# A helical minibinder against MdlB

The surface covered by the starting binder combined an exposed strand, a short helix and neighbouring loops on the multidrug resistance-like ATP-binding protein MdlB from Lysinibacillus sphaericus. The 78-residue minibinder lay across it with its first helix, while its second helix met the edge. All structures and outcomes here were computed, and none was measured in an assay.

Target sequence: MVSDYSLPYIKLQKKKLISFSIKQKKLNFIVGKNGSGKTTFVNMLNGYIDVPDGVIKIGSRDINSISLECLRMNVRTLYQTPEFVDDEIISFIEDYQELKRNISLQIKELIDRHLYKYENKKFINNLSGGEKQLLCFFEALLSKPKILIIDEGFSNLDSTTTKECLNILNEIKYDTTILIVTHDVSLLNIYESHIINFY

Starting binder: PSAEEMQELLNAGIRLMVKFKAIGEKYEEEHGQKEKVEAYKKQLEEIFEEFAQMDEINEETYKEKSGQMEALLKELLQ

Predicted structure:
């Protein structure tokens, strides 16, 4: 089962009490202004920020009962400004060629449509911000995490490419818990979605 | 109102704002008037932000703010 979260919660910097859950099998969106606590929440989920006992559960388990290694292996976060361990694009190309038989046709078609952007470049540092974000998304699709968090990770993509990525997320939501953190509210009506309001 | 009810009303407000922004973008494709449409979209955002900052978020305040958004849409389409 992909994880479903319920949070009894005290509101961050807001006067309203907030309690919410992230749903399996749905696109989940967190929306709100900068400084509303969205990034703090993301970093609690991926294990970078300490969480008080009883605040976050993954399934039936308090997050503090789950090892940090387990969280980081199962939670993949795509940030607005991705960082890469390896600056060489050939590593991605080789991984894709090896793994492409193990992904859905729709994912393969998406990657193939955009592959030309990467095949004639050697270093990730030479990519545009949107090309870096898209590459990071492709790597996440190949890794098949249990929880995929998009923290402004589509912000530099054009609208057509963003919609293509949302189409893929809508397909994989049955096998991966999807959380999209964004201030771009135009994304909310493309597919049926669950909205979590941090305003 | 419960925390869950307030979330539902805030989400309804966002969905209405996004729907009305999309109508404005279609209006721009058909009639141009980019500056008018941008002002309209900004006004929609201001109404939602006022709603989100209210001390009382309930069906009555939602109807007030959604009515303001509807009035803006009617003004645009005239």

Each variant was built on and compared with the reference, the best design up to that point.

## 1. V18M

V18M was predicted to bind worse than the starting design. Binder Val18, in helix 1, had rested against target Val185 and Asn189. With methionine, no reliable complex was modelled, suggesting that the longer side chain lacked room.

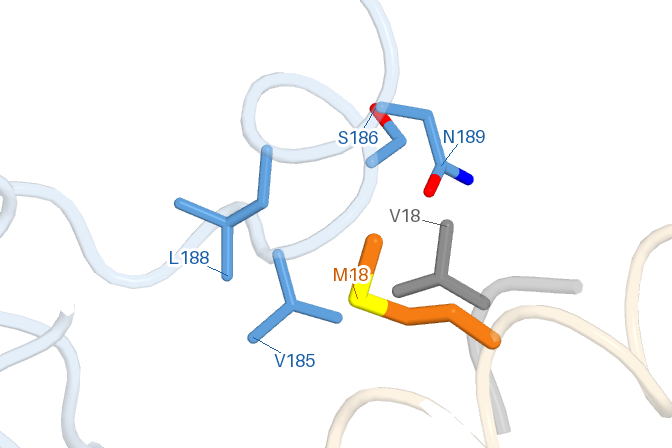
V18M beside target Val185, Ser186, Leu188 and Asn189, with the old side chain gray, the new one orange and target residues blue. Here and below, any dashes link polar atoms that lie close in one sampled model; the description keeps to bonds found in a majority of the models.

## 2. F48W and D55E

This pair was predicted to be harmless but was not kept. In helix 2, tryptophan leaned on target Tyr199 as phenylalanine had, while loop residue 55 still only grazed target Lys15. Binder Ile14 gained contact with target Leu188, and binder Glu49 lost its salt bridge to target Lys33.

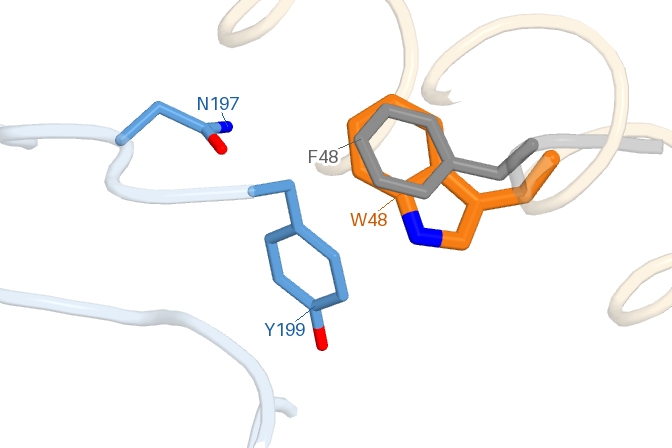
F48W with target Asn197 and Tyr199.

## 3. I14L, V18A, Y40F and K74A

Together these scored above the reference and replaced it. Binder Ile14 had touched target Val185, whereas leucine, branching farther from the backbone, reached the hydrophobic side chains of Val31, Leu188 and Tyr199. Ala18 retained contact with Val185, and binder Arg15 gained a backbone hydrogen bond to target Asn189. Positions 40 and 74 made no lasting target contact. Helix 1 may have seated better, although no change was isolated.

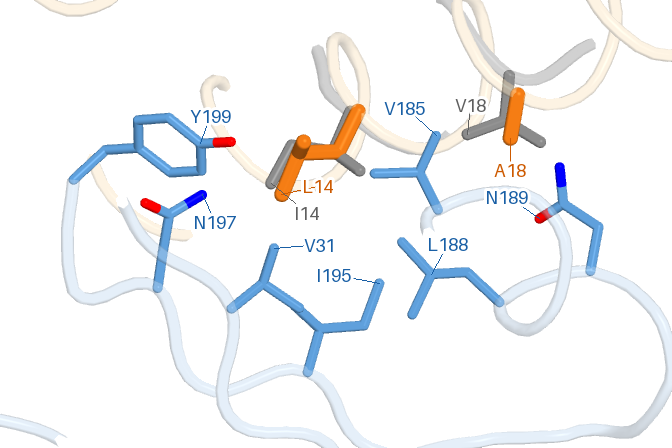
I14L and V18A among target residues including Val31, Val185, Leu188 and Tyr199.

## 4. R15A

R15A scored far below the reference. Binder Arg15 had hydrogen-bonded to the target's Leu188 backbone, Asn189 and Ser193, and lain against Ile195. Alanine has neither arginine's reach nor its side-chain donors, which probably explains why no dependable binding position emerged.

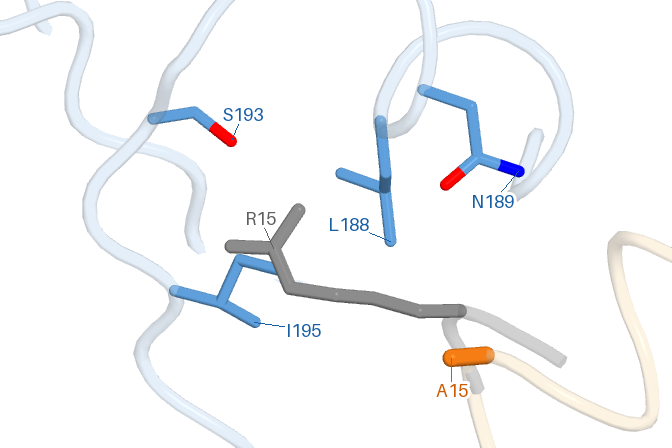
R15A with target Leu188, Asn189, Ser193 and Ile195.

## 5. A3L, M6Q, K21Q and M54L

These changes scored level with the reference, which stayed in place. Binder Gln6 formed a hydrogen bond to target Lys16 in place of methionine's packing, while loop residue 54 lost its backbone bond to target Lys14. Positions 3 and 21 still only brushed the target.

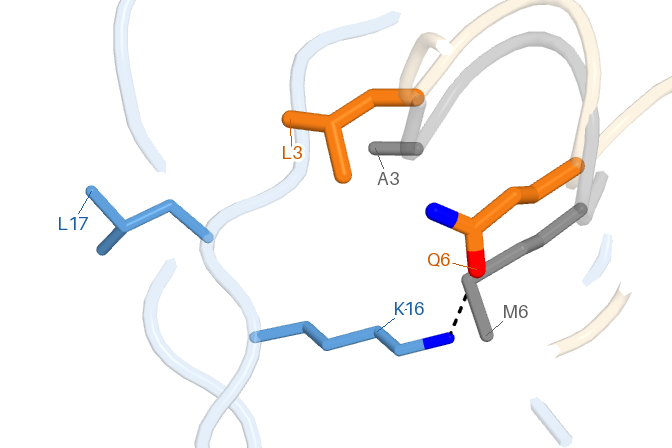
M6Q and A3L near target Lys16 and Leu17.

## 6. R15Q, M17G, F51M and Q53M

This variant was predicted to bind worse. Binder Gln15 kept the contact with target Ile195 but none of arginine's hydrogen bonds, and Gly17 gave up methionine's packing against target Val185. Either loss could have contributed, as could glycine's tendency to loosen helices. Neither new methionine in helix 2 engaged the target steadily.

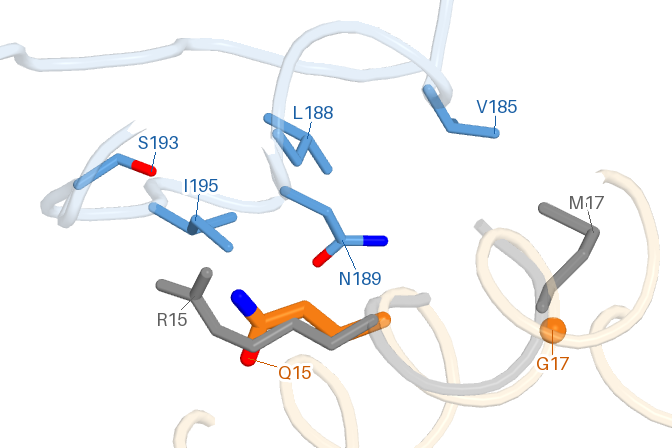
R15Q and M17G with target Val185, Leu188, Asn189, Ser193 and Ile195.

## 7. R15Q and E49S

The pair was predicted to be very harmful. It removed both binder Arg15's hydrogen-bonding group and the Glu49 charge that paired with target Lys33, and the binder could not be placed reliably. Variant 2 had tolerated losing that salt bridge, so the arginine was the likelier cause.

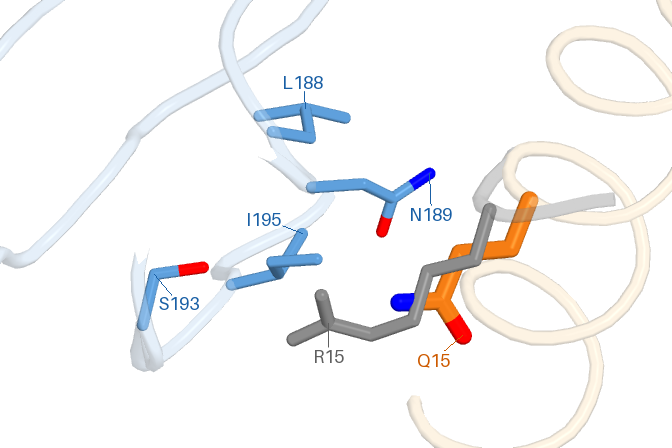
R15Q with target Leu188, Asn189, Ser193 and Ile195.

## 8. A18Q and I57W

These changes scored far below the reference, and no convincing complex formed. Binder Ala18 had sat against target Val185, while loop residue Ile57 had only skimmed target Lys14. Crowding at position 18 would agree with variant 1, though the bulky tryptophan may also have interfered.

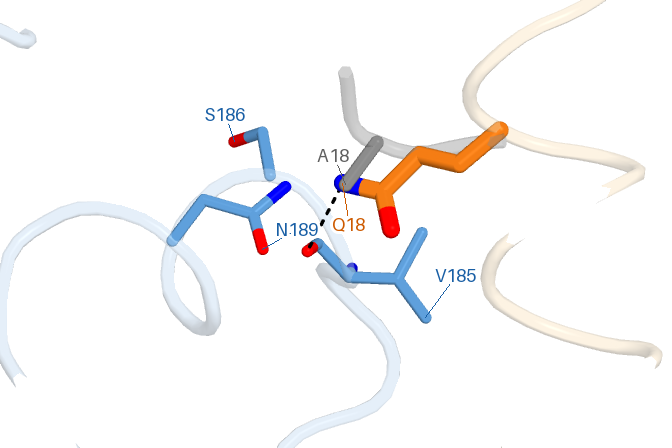
A18Q beside target Val185, Ser186 and Asn189.

## 9. A22N

A22N was predicted to be helpful and became the reference. Binder Ala22 had made no lasting contact, whereas asparagine's amide hydrogen-bonded to the backbone of target Ser186, plausibly securing this end of helix 1. Near the other end, binder Gln7 settled against target Ile18 and rearranged its bonding to Asn197.

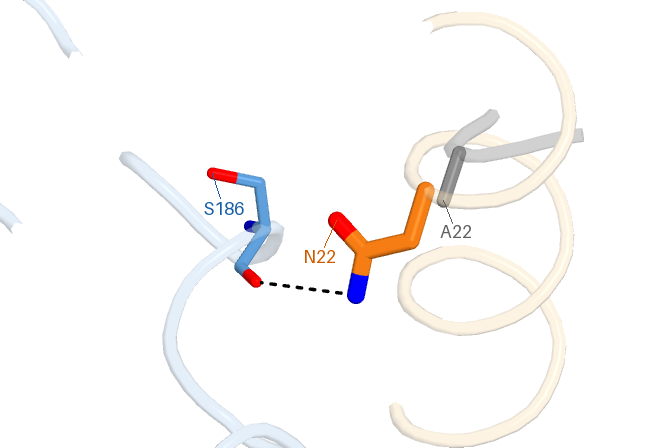
A22N with target Ser186.

## 10. M17Q and K21Q

Predicted to bind better, this variant was carried forward. Binder Gln17 lay against target Val185 as methionine had, while Gln21 touched it more lightly than lysine had. The contacts did not explain the gain, and K21Q had also appeared in the neutral variant 5.

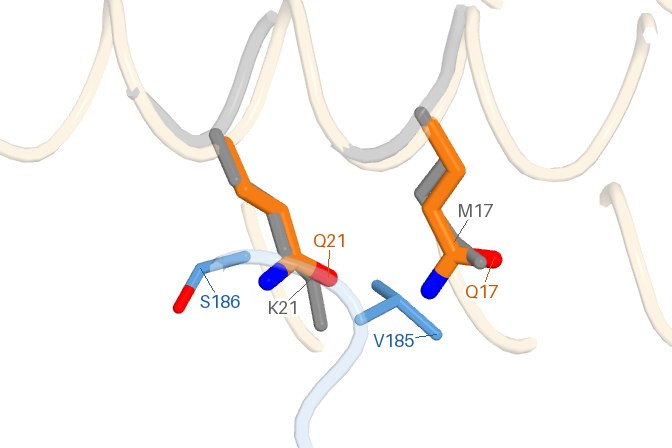
M17Q and K21Q near target Val185 and Ser186.

## 11. G13A

G13A scored below the reference. Neither residue at this helix 1 position touched the target steadily, yet binder Met6, Ala52 and Met54 all lost contact with target Lys14. Alanine normally suits helices, so the added methyl may have acted indirectly by shifting the binder's own packing.

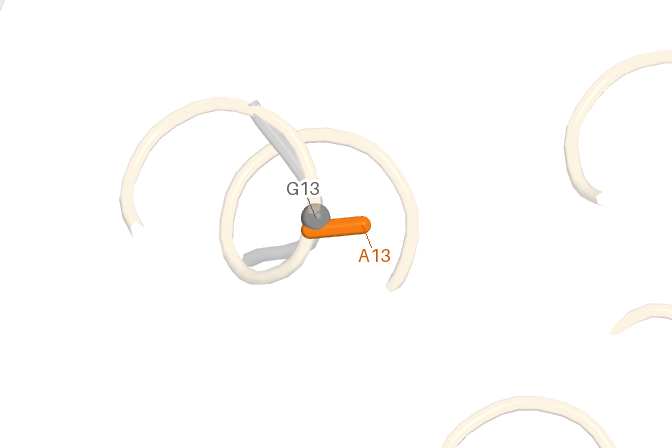
G13A, with no target residue close enough to be drawn.

## 12. S2Q and Q7A

The prediction for this pair was worse binding. Binder Gln7 had packed against target Ile18 and hydrogen-bonded to Asn197, and alanine was too short to do either. Position 2 lost its slight contact with target Lys16, from which binder Pro1 and Ala3 also detached. The start of helix 1 apparently loosened.

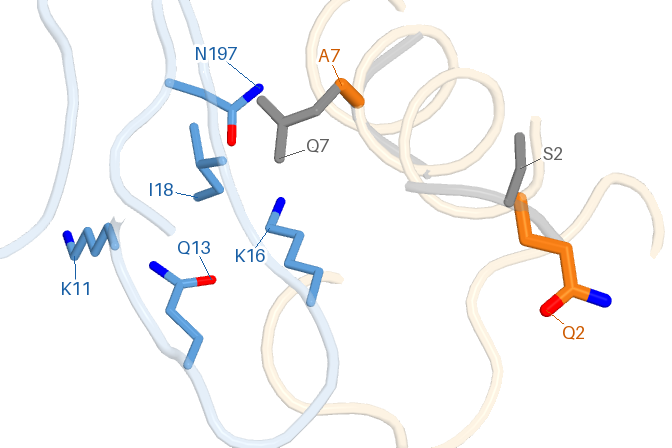
Q7A and S2Q near target residues including Lys16, Ile18 and Asn197.

## 13. A18V and E70L

This variant scored far below the reference. Binder Val18 pressed on target Val185, which alanine by now only grazed, while binder Leu14 exchanged target Tyr199 for Leu188 and Gln7 shifted on target Asn197. Valine may have nudged helix 1 out of place. Position 70, in helix 3, stayed off the interface, but an effect on the fold could not be excluded.

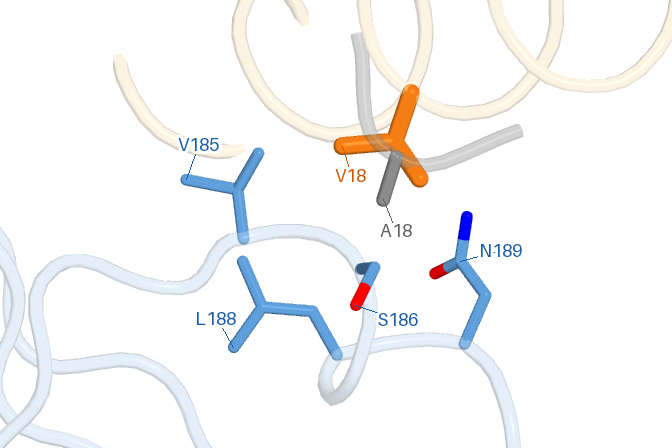
A18V beside target Val185, Ser186, Leu188 and Asn189.

## 14. A18V, N22Y, F48R and A52F

These changes were predicted to bind much worse, and no trustworthy arrangement was found. They enlarged binder positions 18 and 22 near target Ser186 and Asn189. They also put charge and bulk where binder Phe48 and Ala52 had met the ring of target Tyr199. Any of them could have disrupted the fit.

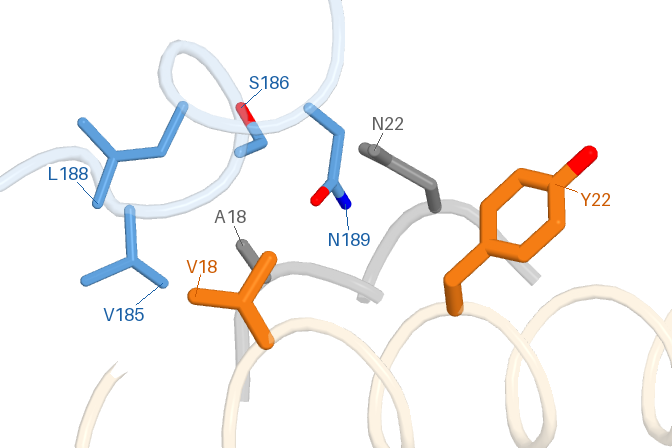
A18V and N22Y with target Val185, Ser186, Leu188 and Asn189.

## 15. Q21L and L76F

This pair scored above the reference and was adopted. Binder Leu21 packed against target Val185 and Ser186, which glutamine had only brushed, and binder Leu14 gained contact with Val185. Better nonpolar cover of that valine plausibly outweighed binder Ala52's lost bond to target Lys14. Position 76 remained off the interface, and its share was unknown.

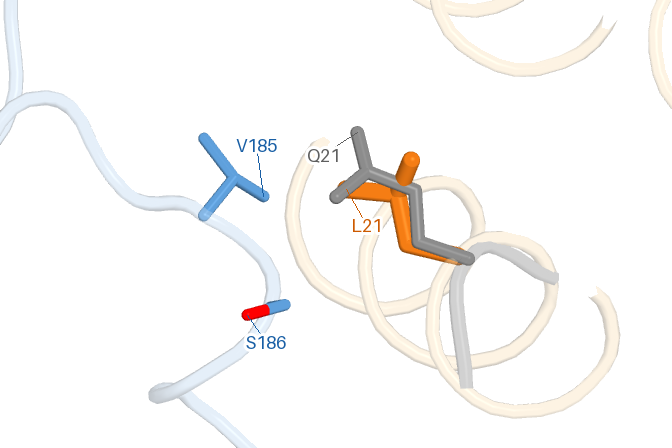
Q21L with target Val185 and Ser186.

## 16. N22L

N22L was predicted to be harmful. Binder Asn22 had hydrogen-bonded to the target Ser186 backbone, whereas leucine merely skimmed Ser186 and Asn189. Although binder Ala18 gained contact with Asn189, this result and variant 9 both pointed to the value of the amide.

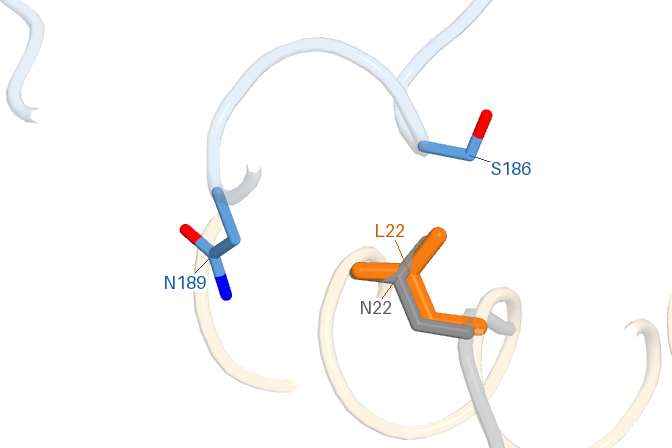
N22L near target Ser186 and Asn189.

## 17. M6L, N11Q, Q17H and F48K

These changes scored far below the reference and gave no reliable complex. Binder Asn11 had hydrogen-bonded to the target's Ile195 backbone and Asn197, a geometry the longer glutamine may not have matched. Binder Gln17 and Phe48 had packed on target Val185 and Tyr199 respectively, while Met6 had been marginal. No single cause could be identified.

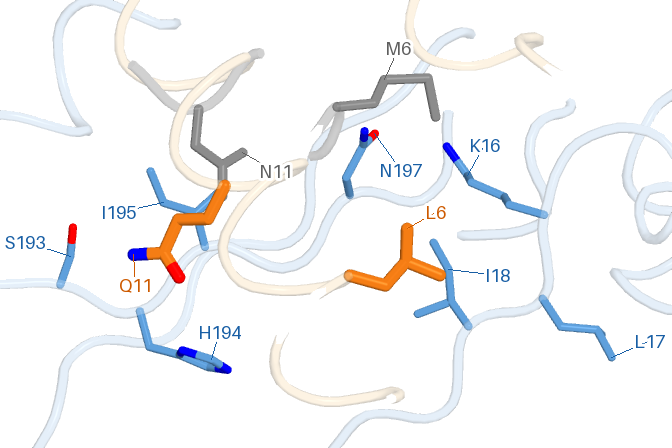
N11Q and M6L near target residues including Ile18, Ile195 and Asn197.

## What the predictions favored

Variant 15 was the best overall and was predicted to bind far better than the start, with a confidently modelled interface. It carried I14L, M17Q, V18A, K21L, A22N, Y40F, K74A and L76F.

Final binder: PSAEEMQELLNAGLRLQAKFLNIGEKYEEEHGQKEKVEAFKKQLEEIFEEFAQMDEINEETYKEKSGQMEALLAEFLQ

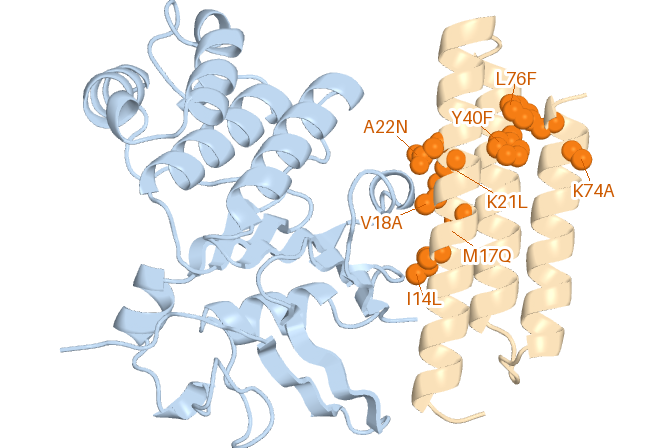
The final complex, with the target pale blue, the binder pale orange and side chains that differ from the start as orange spheres.

The predictions favored a closely seated first helix with polar anchors around a nonpolar centre. Binder Arg15, bonding to the target's 188–193 stretch, and Asn22, bonding to Ser186, had the clearest single-change support. Binder Gln7 and Asn11 supplied amides to the strand at target Ile195 and Asn197, and the unchanged Glu25 paired with target Lys163.

In the centre, binder Leu14 fitted target Val31, Val185 and Tyr199, while Gln17, Ala18 and Leu21 covered Val185. From helix 2, Phe48 and Ala52 met Tyr199, and tryptophan was tolerated at 48.

The predictions argued against replacing Arg15, putting leucine at 22 or enlarging Gly13. With less certainty, because those changes mostly came in groups, they also discouraged anything larger than alanine at 18, shortening Gln7, lengthening Asn11 and placing a positive charge at 48.